User: The target is a DUF2384 domain-containing protein from Acidisoma.

Target sequence: MTVASPMFQLADVQQPFIYDEPGFDGGSVADFVALYRAAPLDRIALIKQGLPAADAKAILDDLGIEQGFGLKALNLSVATVNKKAKLGERLSADESERVIGLGKLIGQLEVMIADSGDGSDFDALAWMGRWLATPVPALGHLRPADLIGTMEGQAMVSTLLAQIHSGTYA

Starting minibinder: SSEIEKTEKKAREQLKEFVEKLKNGTFTKSDRIELKFLLVAYPSLKQEVQNLIDEVIKEYDVDPSVIEQLRKDGIISEKQ

The two are predicted to dock like this:
């Protein structure tokens, strides 16, 4: 019996990532790179399961931005998210998709920073938090915060980050 | 003035700050990352940035490792 074909090597995929695994209270936000690199089906499973509302708030705290600003940017009701967080409830799939999408964008930025060079002291989370509120001419002078409330807008932001990562300046 | 003019003025001020840091040896990796964001945000500034940095490299004793990283990141041309 011959050893596995080259397809076995090509089938290597990222480990599953599930936000509600025991022992990772709010700490799931610390795995943004893992979220970014996760297989699409694993992210879909997280979205359908619904993200704990407290985790959405933790992500915004990690960015160092005001809760109301961040929740509104994600097109989420502040009152609803706060109520769900207090009650230990999960966001709907629609709400979770936008929050998980923001986590992907953070992970994308973190990968870019890691690839930029040895010993980078760049604080990706603090930078992302400030950048969300900054008008960007390449985005038609919209802020990333004006775009992340829809998945189409998040795709635009992801494309911009990819250009920065590759050094491809239009 | 419009929001567009304020944003462009801030970008020009930021570019001046990057140039001064290159001149005086305080240009950091964080500055390089910020400059990448500026170039993506203002694609039309790429030639101006290249010209300014080329002038600084000719006139000042810029750390060769900084120059190499600017080239690898596509901020300035590899053909100098």
């Amino acid at each position: 019996m011959t050893v596995a074909s080259p397809m076995f090597q090509l089938a290597d995929v990222q480990q599953p990532f599930i936000y509600d695994e025991p022992g990772f209270d709010g700490g799931s936000v610390a795995d943004f790179v893992a979220l970014y690199r996760a297989a699409p089906l694993d992210r879909i499973a997280l979205i359908k399961q619904g993200l704990p509302a407290a985790d959405a708030k933790a992500i915004l705290d990690d960015l160092g931005i005001e809760q109301g600003f961040g929740l509104k940017a994600l097109n989420l009701s502040v009152a609803t998210v706060n109520k769900k967080a207090k009650l230990g409830e999960r966001l709907s799939a629609d709400e979770s998709e936008r929050v998980i999408g923001l986590g992907k964008l953070i992970g994308q930025l973190e990968v870019m920073i890691a690839d930029s060079g040895d010993g980078s002291d760049f604080d990706a989370l603090a930078w992302m938090g400030r950048w969300l509120a900054t008008p960007v001419p390449a985005l038609g002078h919209l802020r990333p915060a004006d775009l992340i409330g829809t998945m189409e807008g998040q795709a635009m932001v992801s494309t911009l980050l990819a250009q920065i990562h590759s050094g491809t300046y239009a | 003035s419009s929001e567009i003019e304020k944003t462009e003025k801030k970008a020009r001020e930021q570019l001046k700050e990057f140039v001064e840091k290159l001149k005086n040896g305080t240009f950091t990796k964080s500055d390089r990352i910020e400059l990448k964001f500026l170039l993506v945000a203002y694609p039309s500034l790429k030639q101006e940035v290249q010209n300014l940095i080329d002038e600084v490299i000719k006139e000042y004793d810029v750390d060769p490792s900084v120059i190499e990283q600017l080239r690898k990141d596509g901020i300035i041309s590899e053909k100098q």

All structures and binding effects here are computed rather than measured.

Does Y42F with Q69L give the target a stronger partner than the starting design?

Advisor: No, a weaker one is predicted, so the start remains the template, our best design so far. Binder loop residue Y42 rests on target P137, while Q69 in helix 4 grazes target S116. Both edits remove polar groups, but the mutant has no reliable pose to explain the loss. Throughout, residues numbered above 100 are the target's, the rest the binder's.

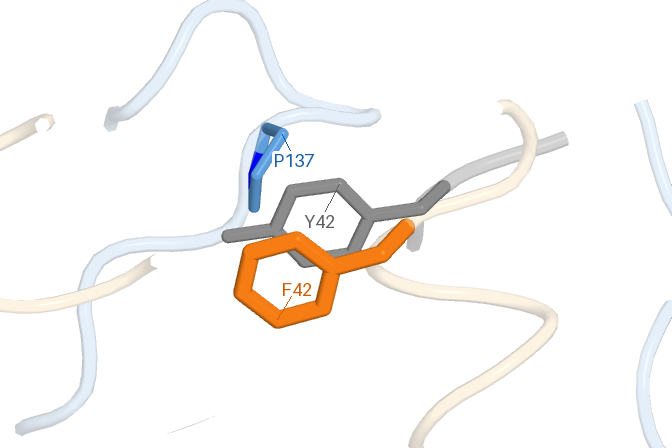
Y42F beside P137, with the old side chain gray, the new one orange and target residues blue. The close-ups each come from a single predicted structure, whose polar contacts are dashed; a bond that most other predictions lack is treated as absent in the text.

User: How does binding shift, if at all, with K29F and G74S?

Advisor: Predicted binding shifts sharply upward, making this the template. In helix 2, K29 only skims G117 and D118, whereas F29 lies across I113, S116, G117, D118, G119 and F122. Loop residue S74 settles against G167, which glycine merely brushed, and I75 gains Y169. Burying an aromatic ring plausibly helps, though neither edit is tested alone.

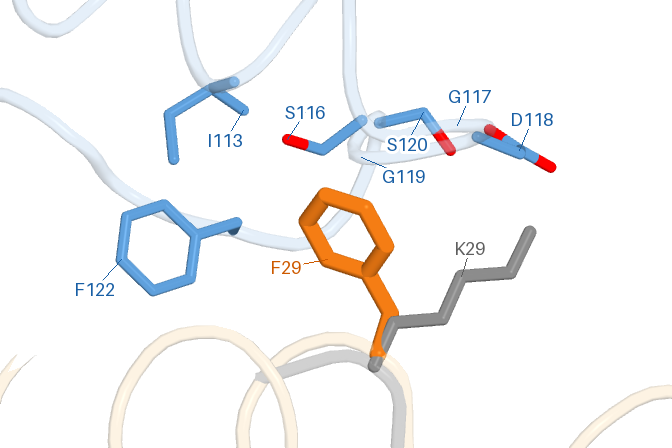
K29F with I113, the S116 to S120 stretch and F122.

User: Is the Y42F, D73L mutant likely to gain or lose affinity?

Advisor: Likely to lose a great deal. F42 still meets P137, but L73 in helix 4 trades a backbone hydrogen bond to Y169 for contact with T168. K36 and L39 also lose Y169, suggesting a loosened grip on that tyrosine.

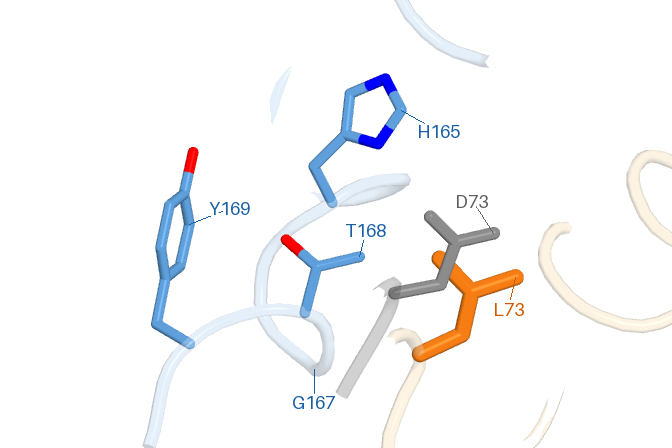
D73L near H165, G167, T168 and Y169.

User: Do E34R and F37L make the binder less effective?

Advisor: Yes, far less effective in the prediction, with no dependable pose. In the template's helix 2, E34 hydrogen-bonds to W127, and F37 fills a hydrophobic pocket of L109, M112, W127, W131, L161 and I164. Reversing the charge and shrinking the ring to leucine could each hurt.

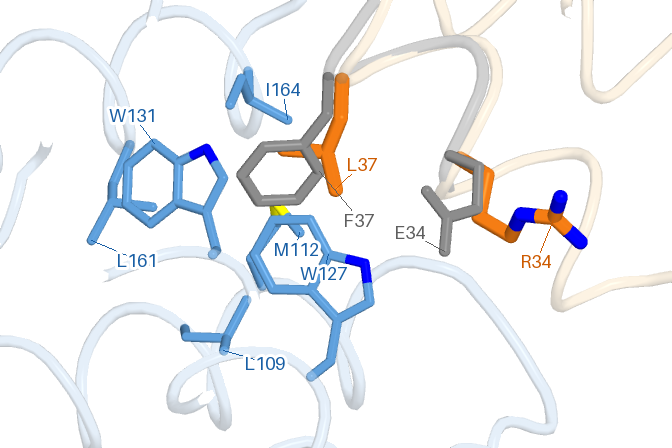
F37L and E34R overlaid on the template's pose, with pocket residues including W127, W131 and I164.

User: Summarise the binding consequence of F37Y, P43E, S74R and I75V.

Advisor: Essentially unaltered predicted binding, so the template stays. Y37 loses L109, M112 and L161 but keeps W127 and I164 and hydrogen-bonds to W131, perhaps compensating. E43 in helix 3 gives up proline's contact with A170, R74 still meets G167, and V75 hardly reaches Y169.

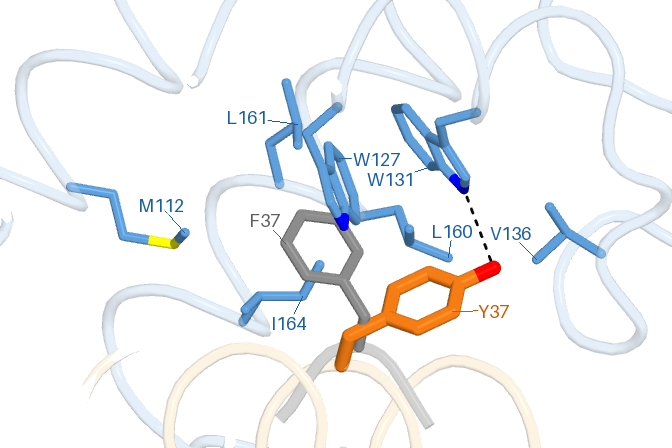
F37Y among M112, W127, W131, V136, L160, L161 and I164.

User: Do E34D and K36I sacrifice binding strength?

Advisor: Yes, predicted strength falls heavily, and the placement becomes uncertain. K36 in helix 2 lies along I164 and Y169 and hydrogen-bonds to the I164 backbone. Isoleucine's side chain cannot make that bond, and the shorter D34 may fall short of W127.

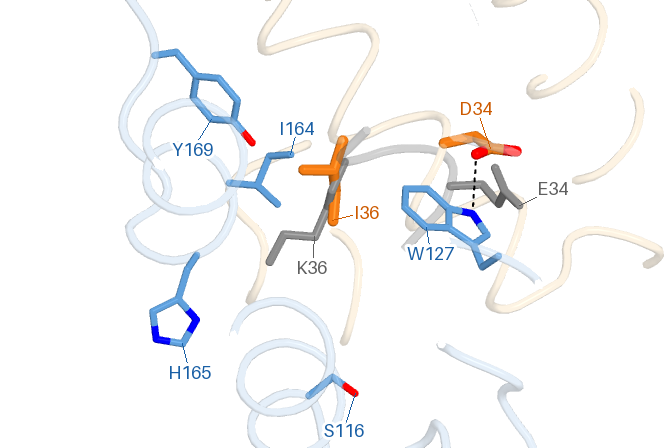
K36I and E34D with S116, W127, I164, H165 and Y169.

User: Would V40L with D73I make a stronger partner than the template?

Advisor: No, a much weaker one is predicted, without a trustworthy pose. V40 in helix 2 nestles against L160, Q163 and I164, where leucine may be too long. This mutant also replaces D73, whose backbone bonds to Y169, so the cause is unresolved.

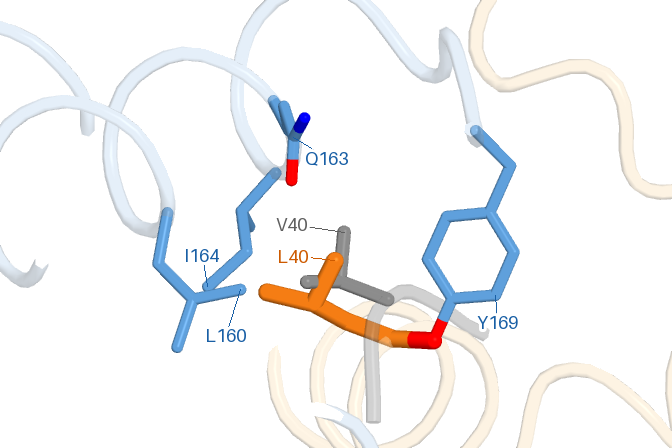
V40L beside L160, Q163, I164 and Y169.

User: Which way does binding move with I4E, R32S, E34P and F37I?

Advisor: Far downward in the model, which finds no convincing pose. I4 in helix 1 touches H141, and R32 in helix 2 hydrogen-bonds to the S116 backbone. Both are replaced, along with the F37 ring, while proline may distort the helix where E34 met W127.

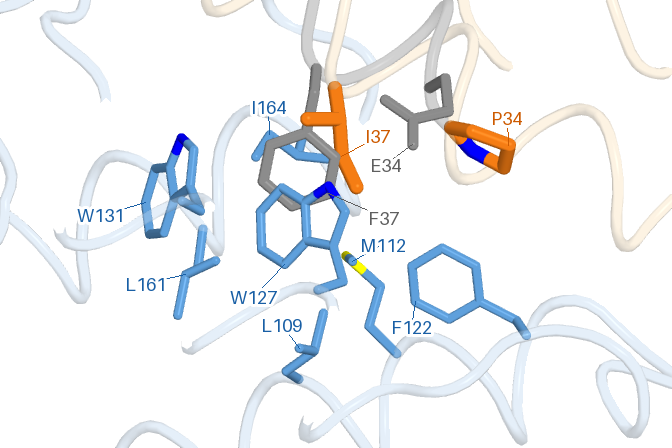
F37I and E34P with L109, M112, F122, W127, W131, L161 and I164.

User: Should K36F with L39P gain or lose affinity?

Advisor: It is expected to lose substantially, and no clear pose emerges. Phenylalanine cannot supply K36's hydrogen bond to I164. Proline replaces a leucine that leans on Y169, and may kink helix 2.

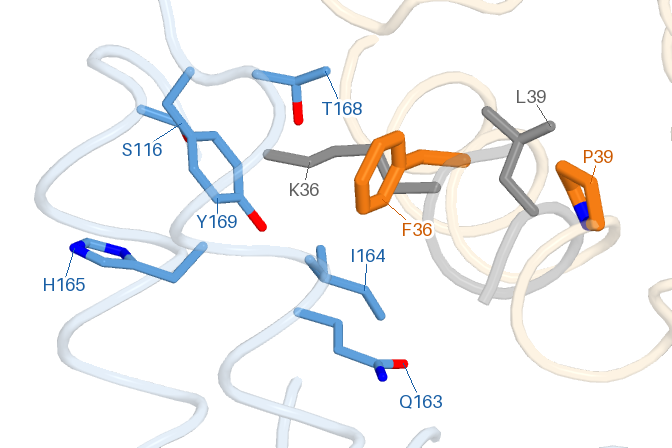
K36F and L39P near S116, Q163, I164, H165, T168 and Y169.

User: Do V40F and A41F render the binder less effective?

Advisor: Yes, much less effective, as predicted. F40 keeps valine's partners and adds Y169. A41, which bonds backbone to backbone with A138, becomes a ring touching W127, W131, V136 and I164. However, K36 loses I164 and F37 loses M112, so the added bulk may displace existing anchors.

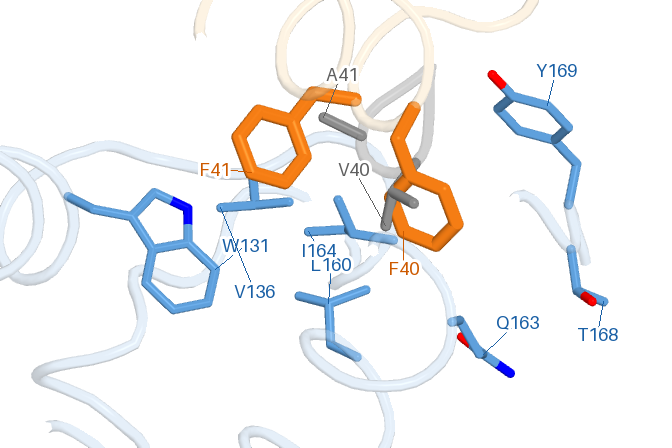
V40F and A41F with W131, V136, L160, Q163, I164, T168 and Y169.

User: What do R32M and E34W mean for binding?

Advisor: Greatly reduced predicted binding. M32 loses arginine's hydrogen bond to S116 and finds no lasting contact. W34 lies against W127 and R130 without glutamate's hydrogen bond. F37 leaves L109, M112 and L161 for T134, suggesting the helix has shifted.

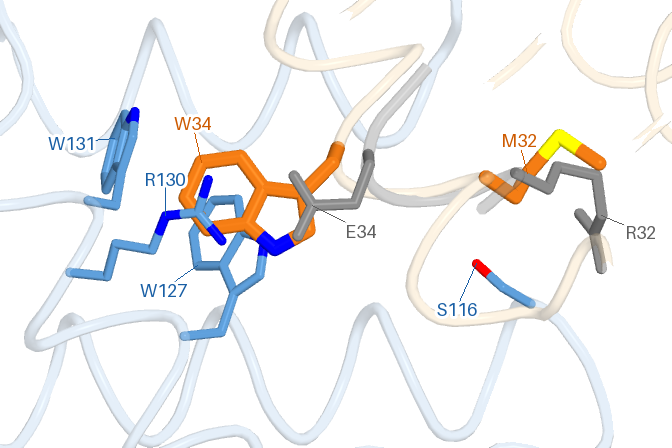
E34W and R32M with S116, W127, R130 and W131.

User: Do A41G and Y42H cost binding strength?

Advisor: No, predicted strength improves, and this becomes the template. G41 keeps the backbone bond to A138, and H42 stays on P137, as tyrosine did. K46 in helix 3 regains Y169, while F37 loses M112. Smaller residues may fit more easily here, but the contacts do not clearly explain the gain.

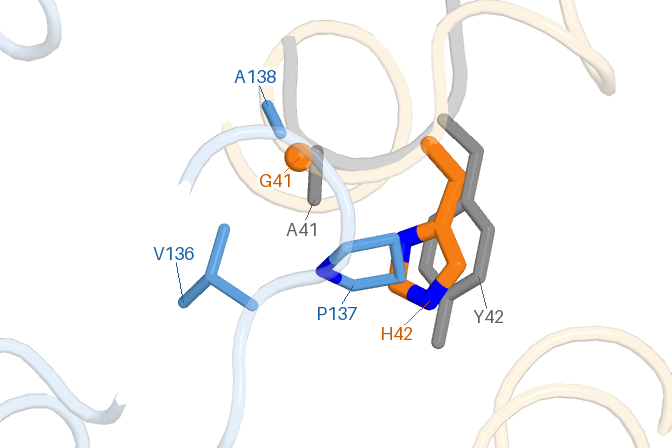
A41G and Y42H beside V136, P137 and A138.

User: Does S74H with I75W give the target a stronger partner?

Advisor: No, the predicted partner is far weaker. S74 sits against G167 and Y169, and I75 against Y169. H74 only grazes S166, W75 makes no consistent contact, and K36 loses its hydrogen bond to I164. The paired rings may fit this loop poorly, though size alone is a doubtful explanation, since R74 was tolerated alongside V75.

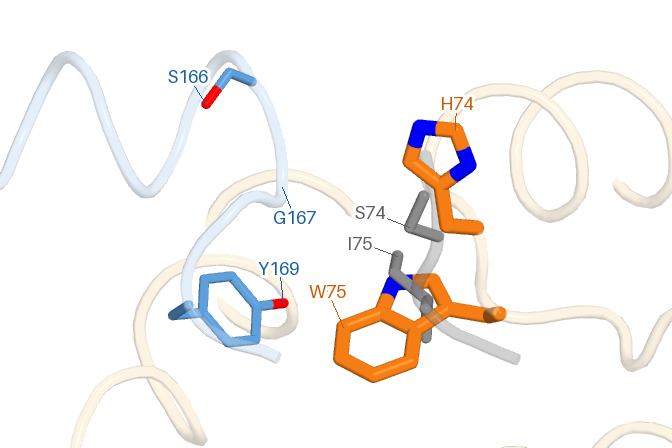
S74H and I75W near S166, G167 and Y169.

User: How does binding shift with F37M and G41A?

Advisor: It is computed to drop steeply. M37 keeps W127 and I164 but loses L109, W131 and L161. A41 retains the backbone bond to A138 and was present in earlier templates, so the missing ring is the likelier cause, although it is not isolated.

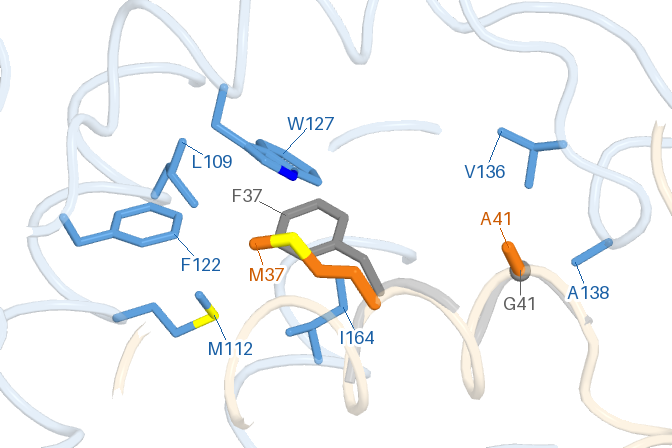
F37M and G41A with L109, M112, F122, W127, V136, A138 and I164.

User: Is affinity likely to rise or fall with T7I, L39V, K46R and Q50K?

Advisor: Likely to rise, so these edits are kept. In helix 1, I7 adds P135 to threonine's contact with P137, plausibly because a nonpolar side chain suits prolines. V39 and R46 both stay on Y169, and position 50 in helix 3 remains without a stable contact. F37 regains M112 and S74 hydrogen-bonds to the G167 backbone, while V40 loses L160 and I75 loses Y169. No single edit can take the credit.

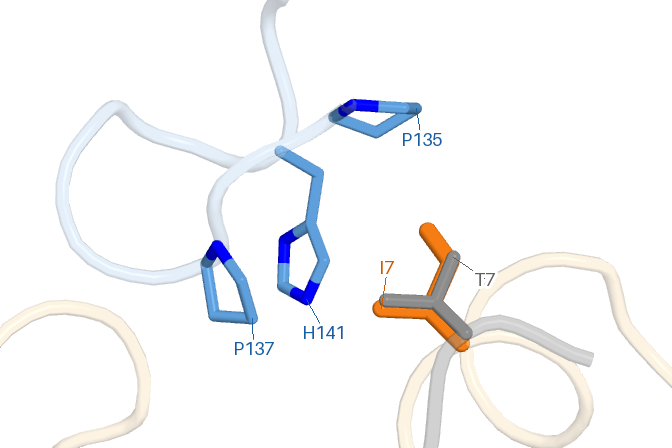
T7I beside P135, P137 and H141.

User: Which design is best overall, and what does this target want?

Advisor: The best carries T7I, K29F, L39V, A41G, Y42H, K46R, Q50K and G74S. It is predicted to bind far better than the start, with a confidently modelled interface.

Final sequence: SSEIEKIEKKAREQLKEFVEKLKNGTFTFSDRIELKFLVVGHPSLRQEVKNLIDEVIKEYDVDPSVIEQLRKDSIISEKQ

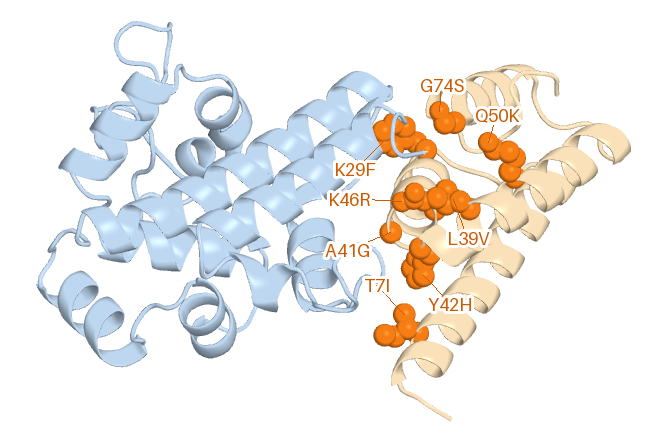
The final complex, target pale blue and binder pale orange, with side chains that differ from the start as orange spheres.

The predictions favor an interface carried by helix 2, though edits always came in groups, so individual preferences are inferences. Position 37 wants an aromatic ring in the W127 and W131 pocket: phenylalanine, with tyrosine apparently tolerated. F29 and I33 cover I113 and F122 with nonpolar side chains. Long, polar R32 and K36 reach the backbones of S116 and I164, and E34 sits against W127.

Small residues suit positions 40 and 41, near I164 and A138. I7 and H42 cover P137, while V39, R46, D73 and S74 gather around Y169.

The predictions argue against nonaromatic residues at 37, prolines within helix 2, added bulk at 40 and 41, and paired rings at 74 and 75. Every mutant replacing R32, E34, K36 or D73, or placing phenylalanine at 42, also fares worse.